Shaping a nanobody to a DUF4352 protein

The surface this nanobody covers is a patchwork of loops, strands and a short helix, with acidic side chains, lysines and small hydrophobic spots. It belongs to a DUF4352 domain-containing protein from Weizmannia sp. CD-2023. All structures and changes in binding described here come from computation, not experiment.

Target sequence: MTNDTGNVNNVNDPLTIKQGAKLGNNYGVRLNSVHKDGNELVLTVTLENKEPKKLVISPDLFQLKNNDEEQLDFIRADFNKDLAPGKKMEGTLTYKLTGKAPYRFIATSVHSTADKAEWEIDEKDL

Starting nanobody: QVQLVESGGGLVQAGGSLRLSCAASGRTDSIFIMGWFRQAPGKERDIVAAIFWRDGDTYYADSVKGRFTISRDNAKNTVYLQMNSLKPEDTAVYYCNARYNDRSAGGLAESWGQGTQVTVSS

Modelled complex:
Amino acid sequence: MTNDTGNVNNVNDPLTIKQGAKLGNNYGVRLNSVHKDGNELVLTVTLENKEPKKLVISPDLFQLKNNDEEQLDFIRADFNKDLAPGKKMEGTLTYKLTGKAPYRFIATSVHSTADKAEWEIDEKDL
Amino acid sequence: QVQLVESGGGLVQAGGSLRLSCAASGRTDSIFIMGWFRQAPGKERDIVAAIFWRDGDTYYADSVKGRFTISRDNAKNTVYLQMNSLKPEDTAVYYCNARYNDRSAGGLAESWGQGTQVTVSS
Repeated sequence: MTNDTGNVNNVNDPLTIKQGAKLGNNYGVRLNSVHKDGNELVLTVTLENKEPKKLVISPDLFQLKNNDEEQLDFIRADFNKDLAPGKKMEGTLTYKLTGKAPYRFIATSVHSTADKAEWEIDEKDL
Repeated sequence: QVQLVESGGGLVQAGGSLRLSCAASGRTDSIFIMGWFRQAPGKERDIVAAIFWRDGDTYYADSVKGRFTISRDNAKNTVYLQMNSLKPEDTAVYYCNARYNDRSAGGLAESWGQGTQVTVSS
């Protein structure tokens, strides 16, 4: 165990698809589905902002890694760049499919890098 | 690794201005966010402003929006925080932060500056 920083500090017990996490008490992230589209991996996510302030959404707050701990190249995101207090949205993140499963999807917050959530994506999920 | 060197803090009267600078060195080609955090006595370190490297979008905490401006020098890995209309509530140690990709550290990494004191007197 590398840090005692919340429910994702145990990297041997990551979340699975259709599970959600809270980043701090502040906003929720749920990985709804993952599918392969040719040489691309498309992740559908739901974001919910429970902060009293605007959540800025940038693709740079998300990372997808393969089994070799290599970051997959980000291609595009399909959601708004901000999320008002009390609101939620669904959108997609698309990455170039490189390397082998399992993949790890990591979500972070602009407010603190200690707040993160991780999901494992196995080959059977594709 | 990314190293950060801050400058520009000091004592200023309320209503005044200061400009903070943060120069990044080392493996700066992998930076994707830089920003400023602050910590007042007895409080947690809080985000002030950030700039995203991919598209230049900015984020501001509500308490500083309209008064503070984060910017970067296109030719350098340097960010600035222009602080106008300063209030006593802005008194804090200001820290520069960079988030970058570092495969040897498991992907996502960050660096912090040493901090620079900003004191706003009434």

Residues are numbered sequentially along each chain, without an antibody scheme. Every mutation is in the binder, and each variant is built on and compared with the reference, the best design so far.

Q: What do Y59S in CDR2 and R99F in CDR3 do?

A: The variant ranks far lower, with no reliable pose. In the reference, binder Tyr59 rests on target Val56, while binder Arg99 hydrogen-bonds to the backbone of target Ser109 and Val110. Serine has little surface to pack with and phenylalanine cannot donate those bonds, so either change could be responsible.

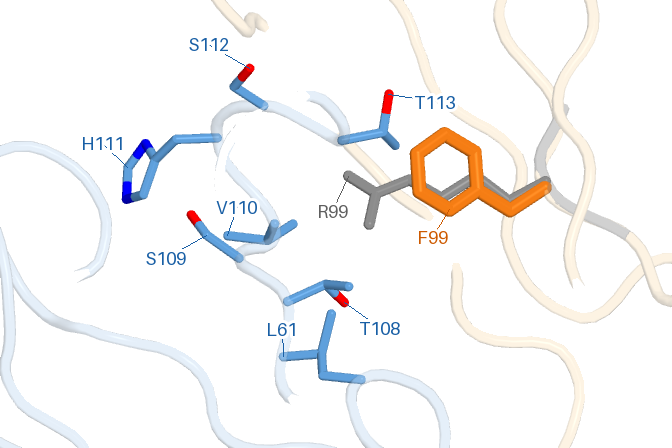
R99F overlaid on the reference pose near target Ser109, Val110 and Thr113, with the old side chain gray, the new one orange and target residues blue. Dashes in these pictures mark polar contacts in a single prediction; only those that persist from model to model count as bonds in the text.

Q: How does F52P in CDR2 fare alongside L108A and E110D in CDR3?

A: Predicted affinity falls sharply, and the placement becomes uncertain. The binder's Phe52 had covered target Val56 and Ser58, Leu108 had grazed target Gln63 and Thr108, and Glu110 had hydrogen-bonded to target Thr113. All the replacements are smaller and may fall short, while proline could also distort CDR2.

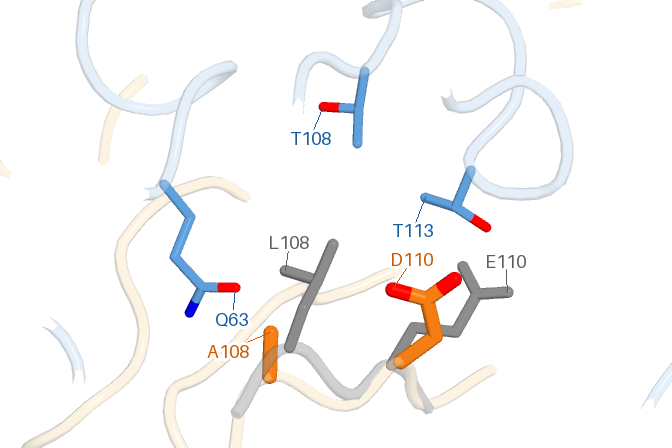
L108A and E110D overlaid on the reference pose, with target Gln63, Thr108 and Thr113.

Q: What about D57G in CDR2 with E110R in CDR3?

A: This pair is far inferior by the score, and no dependable complex emerges. Glycine gives up binder Asp57's salt bridge to target Lys81. Arginine puts a long, positive side chain where the binder's glutamate bonded to target Thr113, a plausible mismatch, though the effects cannot be separated.

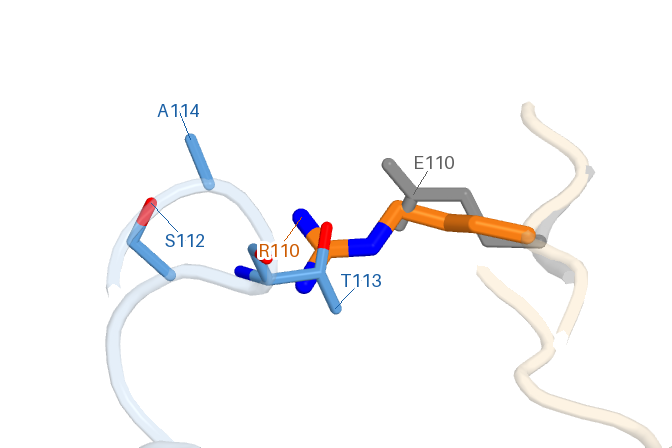
E110R overlaid on the reference pose beside target Ser112, Thr113 and Ala114.

Q: What happens with R103S and G107Q, both in CDR3?

A: The ranking hardly moves, so the reference stays. Binder Arg103's salt bridge to target Glu70 disappears, and serine finds no lasting partner. Binder Gln107 merely brushes target Lys65, as the glycine brushed Gln63. The Glu70 bridge therefore looks dispensable.

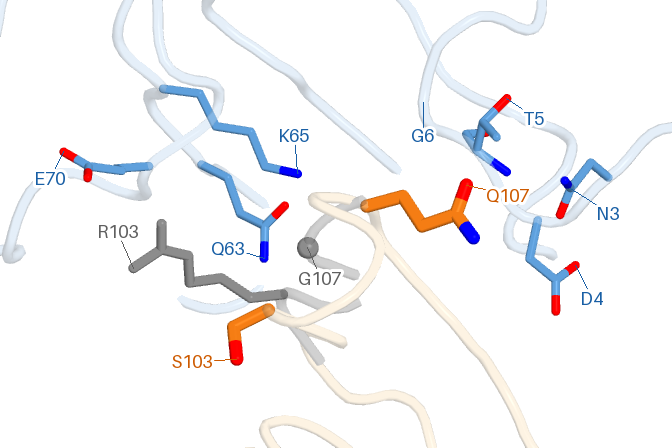
G107Q and R103S, with target Gln63, Lys65 and Glu70.

Q: How do D57N and L108I compare?

A: Predicted affinity is essentially unchanged, and neither is kept. Binder Asn57 lies against target Lys81 without the old charge pairing, and binder Asp55 loses its bridge to that lysine too. Binder Ile108 packs against target Gln63, which leucine only grazed. Unless these changes cancel, the Lys81 bridges contribute little.

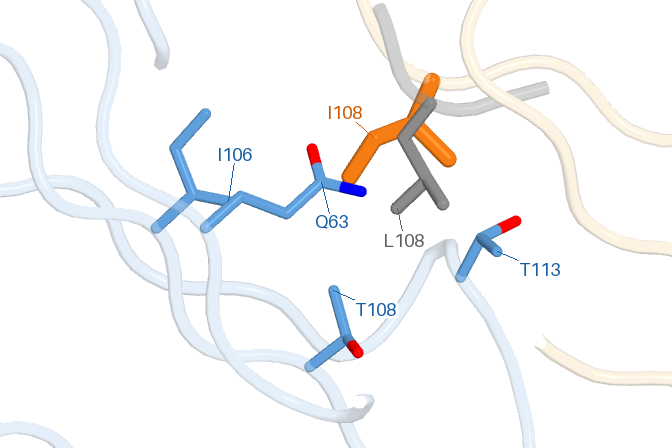
L108I among target Gln63, Ile106, Thr108 and Thr113.

Q: What comes of F52H, Y59N and R103H?

A: They rank far worse, leaving no trustworthy pose. The binder trades both aromatic rings that lay on target Val56 for smaller, more polar groups. Since Arg103 could already be replaced with little effect, the CDR2 changes are the likelier cause.

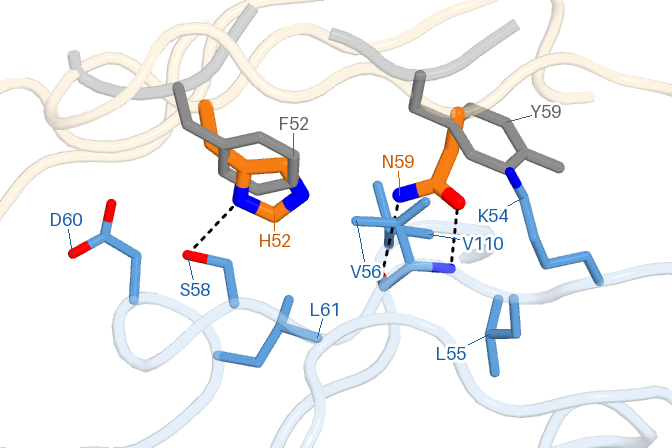
F52H and Y59N, with target Val56, Ser58, Leu61 and Val110.

Q: And F32R in CDR1, with R54H and Y59F in CDR2?

A: These are predicted to stabilize the complex greatly, and the variant becomes the reference. Binder Phe32 only leaned on target Asp60, whereas Arg32 adds a salt bridge, taking over the role of binder Arg54. The new His54 packs against target Pro59 and Phe74 and hydrogen-bonds to Asp60 through its backbone. At binder position 59, the ring moves from target Val56 to Val110 and His111.

Elsewhere, binder Asp62 pairs with target Lys53, and the backbones of binder Ala105 and Leu108 bond to target Lys65 and Gln63, respectively. This suggests a broad resettling of the interface, which cannot be credited to any one mutation.

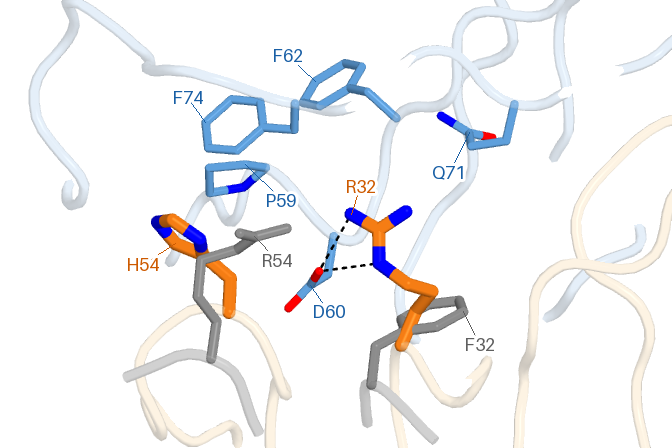
R54H and F32R around target Pro59, Asp60, Phe62 and Phe74.

Q: What follows from F52Q in CDR2 and A105E in CDR3?

A: The variant ranks much lower and cannot be placed reliably. In the new reference, binder Phe52 spans target Ser58, Asp60, Leu61 and Val110, a partly hydrophobic patch that glutamine may suit poorly. Binder Ala105 bonded to target Lys65 through its backbone, so that contact does not explain why glutamate would hurt.

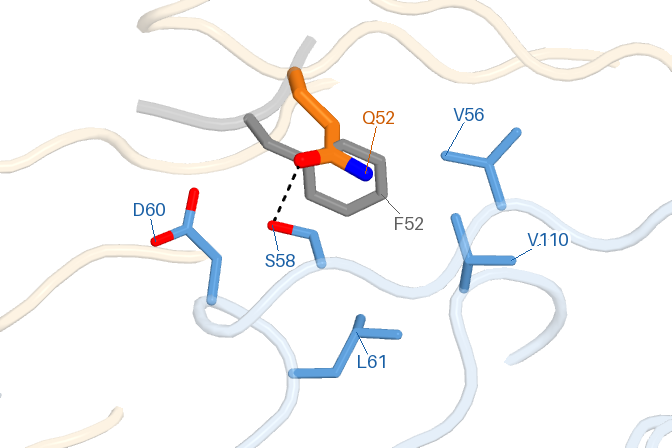
F52Q beside target Ser58, Asp60, Leu61 and Val110.

Q: How does the trio A50W, W53K and L108Q do?

A: It is far inferior by the score, with no convincing pose. Binder Ala50 sat just within reach of target Val110, where tryptophan may be too bulky. Binder Trp53 and Leu108 made backbone hydrogen bonds to target Asp60 and Gln63, respectively. Their replacements could in principle keep those, but might reshape the loops.

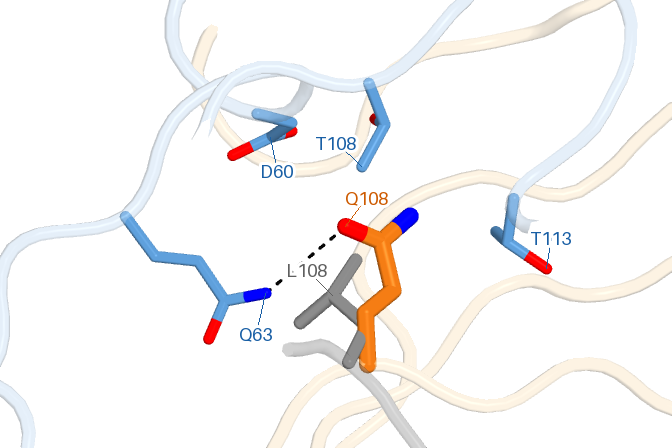
L108Q with target Asp60, Gln63, Thr108 and Thr113.

Q: What is the effect of H54P, R99P and R103K?

A: They are predicted to destabilize the complex severely, and its geometry is unresolved. Proline lacks a backbone NH and restricts the chain, which could upset binder His54's bond to target Asp60. Nor can it replace binder Arg99's bonds to target Ser109 and Val110. Lys103 keeps the charge that paired with target Glu70 and seems the mildest change.

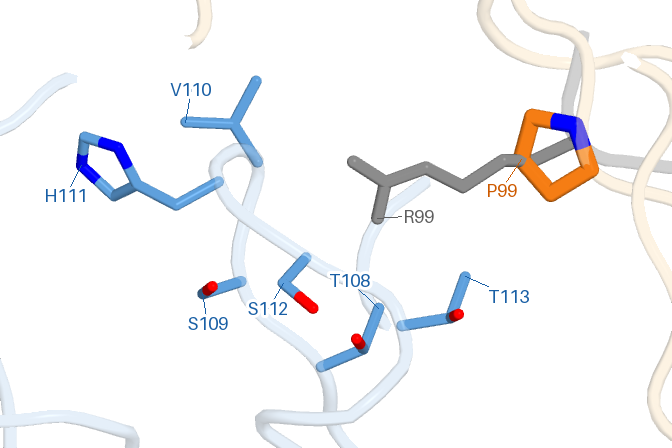
R99P overlaid on the reference pose near target Ser109, Val110 and Thr113.

Q: Where do A50Q, R99K and R103M land?

A: About level with the reference, which is retained. Binder Lys99 still hydrogen-bonds to the backbone of target Val110, though not Ser109, and binder Gln50 now bonds to Val110's backbone too. Binder Met103 loses the links to target Asp68 and Glu70, and binder Phe59 leaves target Val110 and His111. Gains may offset losses, but a long, positive hydrogen-bond donor appears workable at position 99.

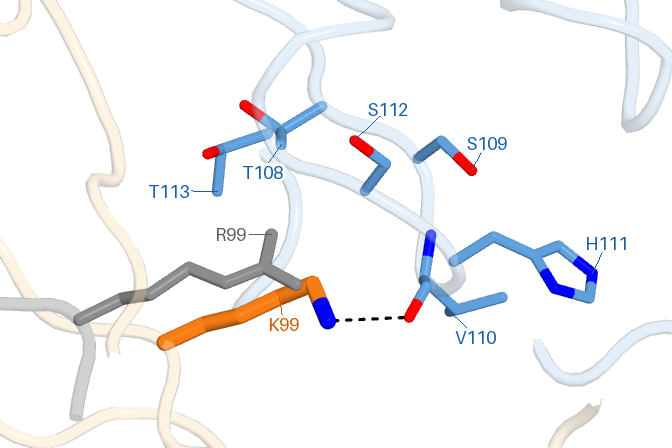
R99K with target Ser109, Val110, Ser112 and Thr113.

Q: What do R32E in CDR1 and D102R in CDR3 bring?

A: Predicted affinity drops steeply, and no pose is well supported. Glutamate replaces the binder arginine that paired with target Asp60, probably turning attraction into repulsion. Arginine at binder position 102 likewise brings a like charge toward target Lys65, which the aspartate had lightly touched.

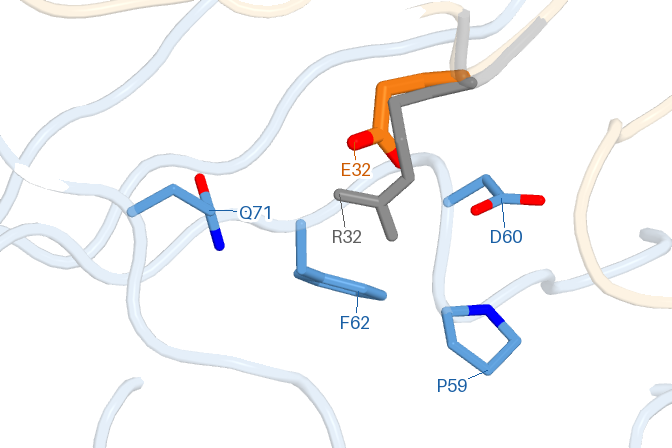
R32E overlaid on the reference pose beside target Pro59, Asp60 and Phe62.

Q: How do D57S and F59Y, both in CDR2, perform?

A: The variant is far superior by the score and takes over as the reference. Binder Tyr59 keeps phenylalanine's packing on target Val110 and His111, extends it to Glu51, Lys53 and Leu55, and hydrogen-bonds to Glu51 and His111. Binder Ser57, like the aspartate before it, makes only glancing contact. Nearby, binder Tyr60's backbone bonds to target Lys53, and binder Asp55 swaps its bridge to target Lys81 for packing on Asn80.

The restored hydroxyl is a tempting explanation, although it is not tested alone. The starting design also has Tyr59, but resting on target Val56, so its value seems to depend on the surrounding interface.

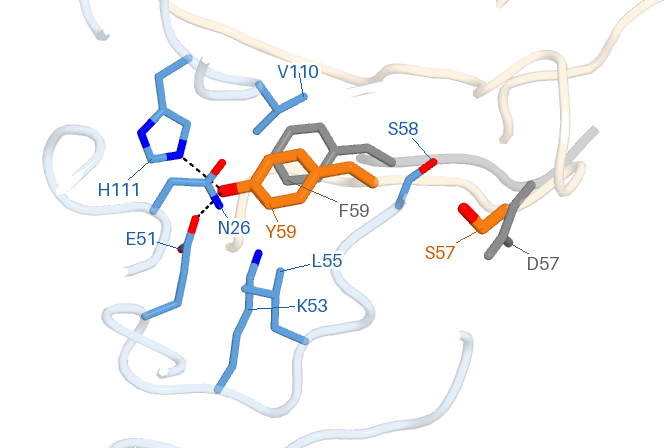
F59Y and D57S, with target Glu51, Lys53, Leu55, Ser58 and His111.

Q: What changes with F52T and Y59W?

A: The ranking is much the same, and the reference stands. Binder Thr52 loses the ring's contact with target Leu61 and Val110 but hydrogen-bonds to Ser58, while binder Ile33 picks up Leu61. Binder Trp59 still bonds to target Glu51 and packs against Val110 and His111, but gives up the His111 hydrogen bond. Position 52 apparently need not be aromatic when other contacts compensate.

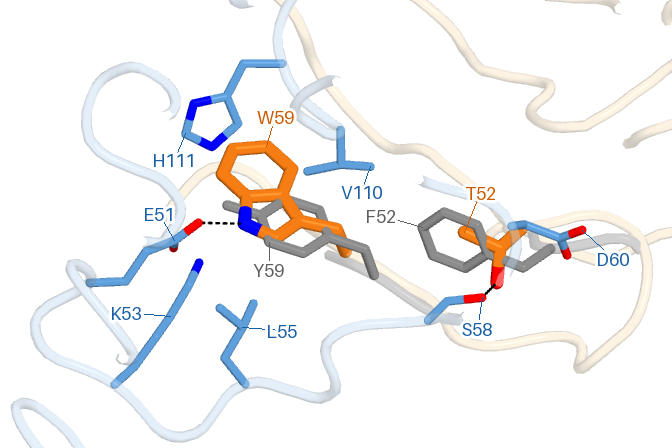
Y59W and F52T, with target Glu51, Ser58, Asp60, Val110 and His111.

Q: What about I33L in CDR1 with D102E in CDR3?

A: The variant ranks worse and is set aside. Binder Ile33 packed against target Asp60, whereas leucine only skims it, and Glu102 remains as marginal to target Lys65 as the aspartate was. Binder His54 shifts from target Phe74 to Pro59, and binder Asp55 leaves target Asn80. Looser packing around the target's short helix may outweigh new CDR3 backbone bonds to Lys65.

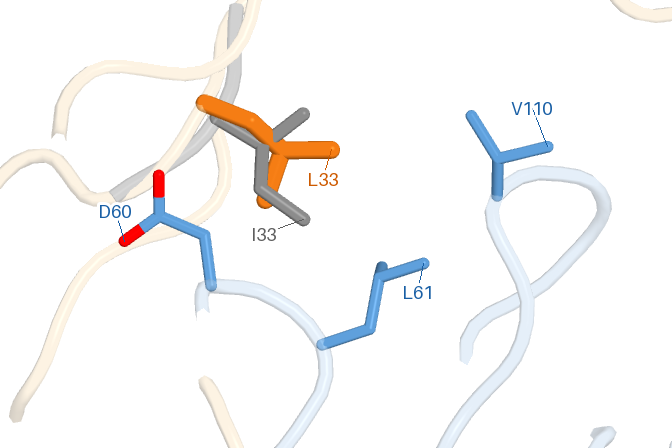
I33L beside target Asp60, Leu61 and Val110.

The best design overall is the one made by D57S and F59Y. It differs from the start by F32R, R54H and D57S, ranks far higher, and has a confidently predicted interface.

Final nanobody: QVQLVESGGGLVQAGGSLRLSCAASGRTDSIRIMGWFRQAPGKERDIVAAIFWHDGSTYYADSVKGRFTISRDNAKNTVYLQMNSLKPEDTAVYYCNARYNDRSAGGLAESWGQGTQVTVSS

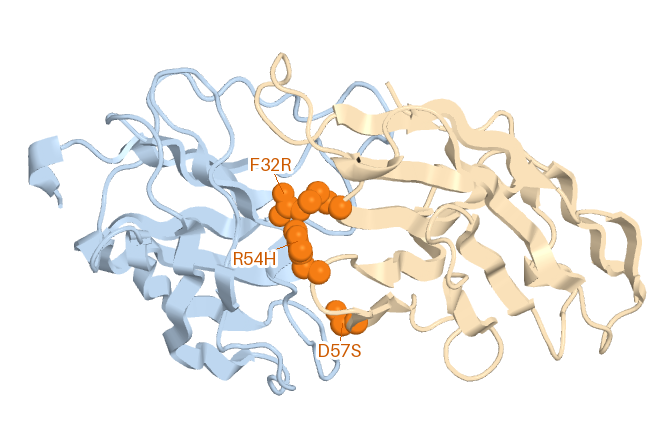
The whole final complex, with the target pale blue, the binder pale orange and side chains that differ from the start as orange spheres.

So what does this target want? The predictions favor surrounding its Asp60 with a positive Arg32, a snug Ile33 and hydrogen bonds from Trp53's backbone and His54. At binder position 59 they favor an aromatic ring that can hydrogen-bond, tyrosine or tryptophan, against target Glu51, Val110 and His111. Position 52 takes phenylalanine or, alongside Trp59, threonine. Position 99 suits arginine or lysine reaching the backbone of target Val110, while binder Glu110 bonds to target Thr113 and the CDR3 backbone meets target Gln63 and Lys65.

Salt bridges to target Glu70 and Lys81 seem optional. The predictions argue against an acid at binder position 32, small polar residues at 59, prolines at 52, 54 or 99, and shortening or reversing the charge of Glu110. Because these mutations were all tested in combination, each preference remains an inference.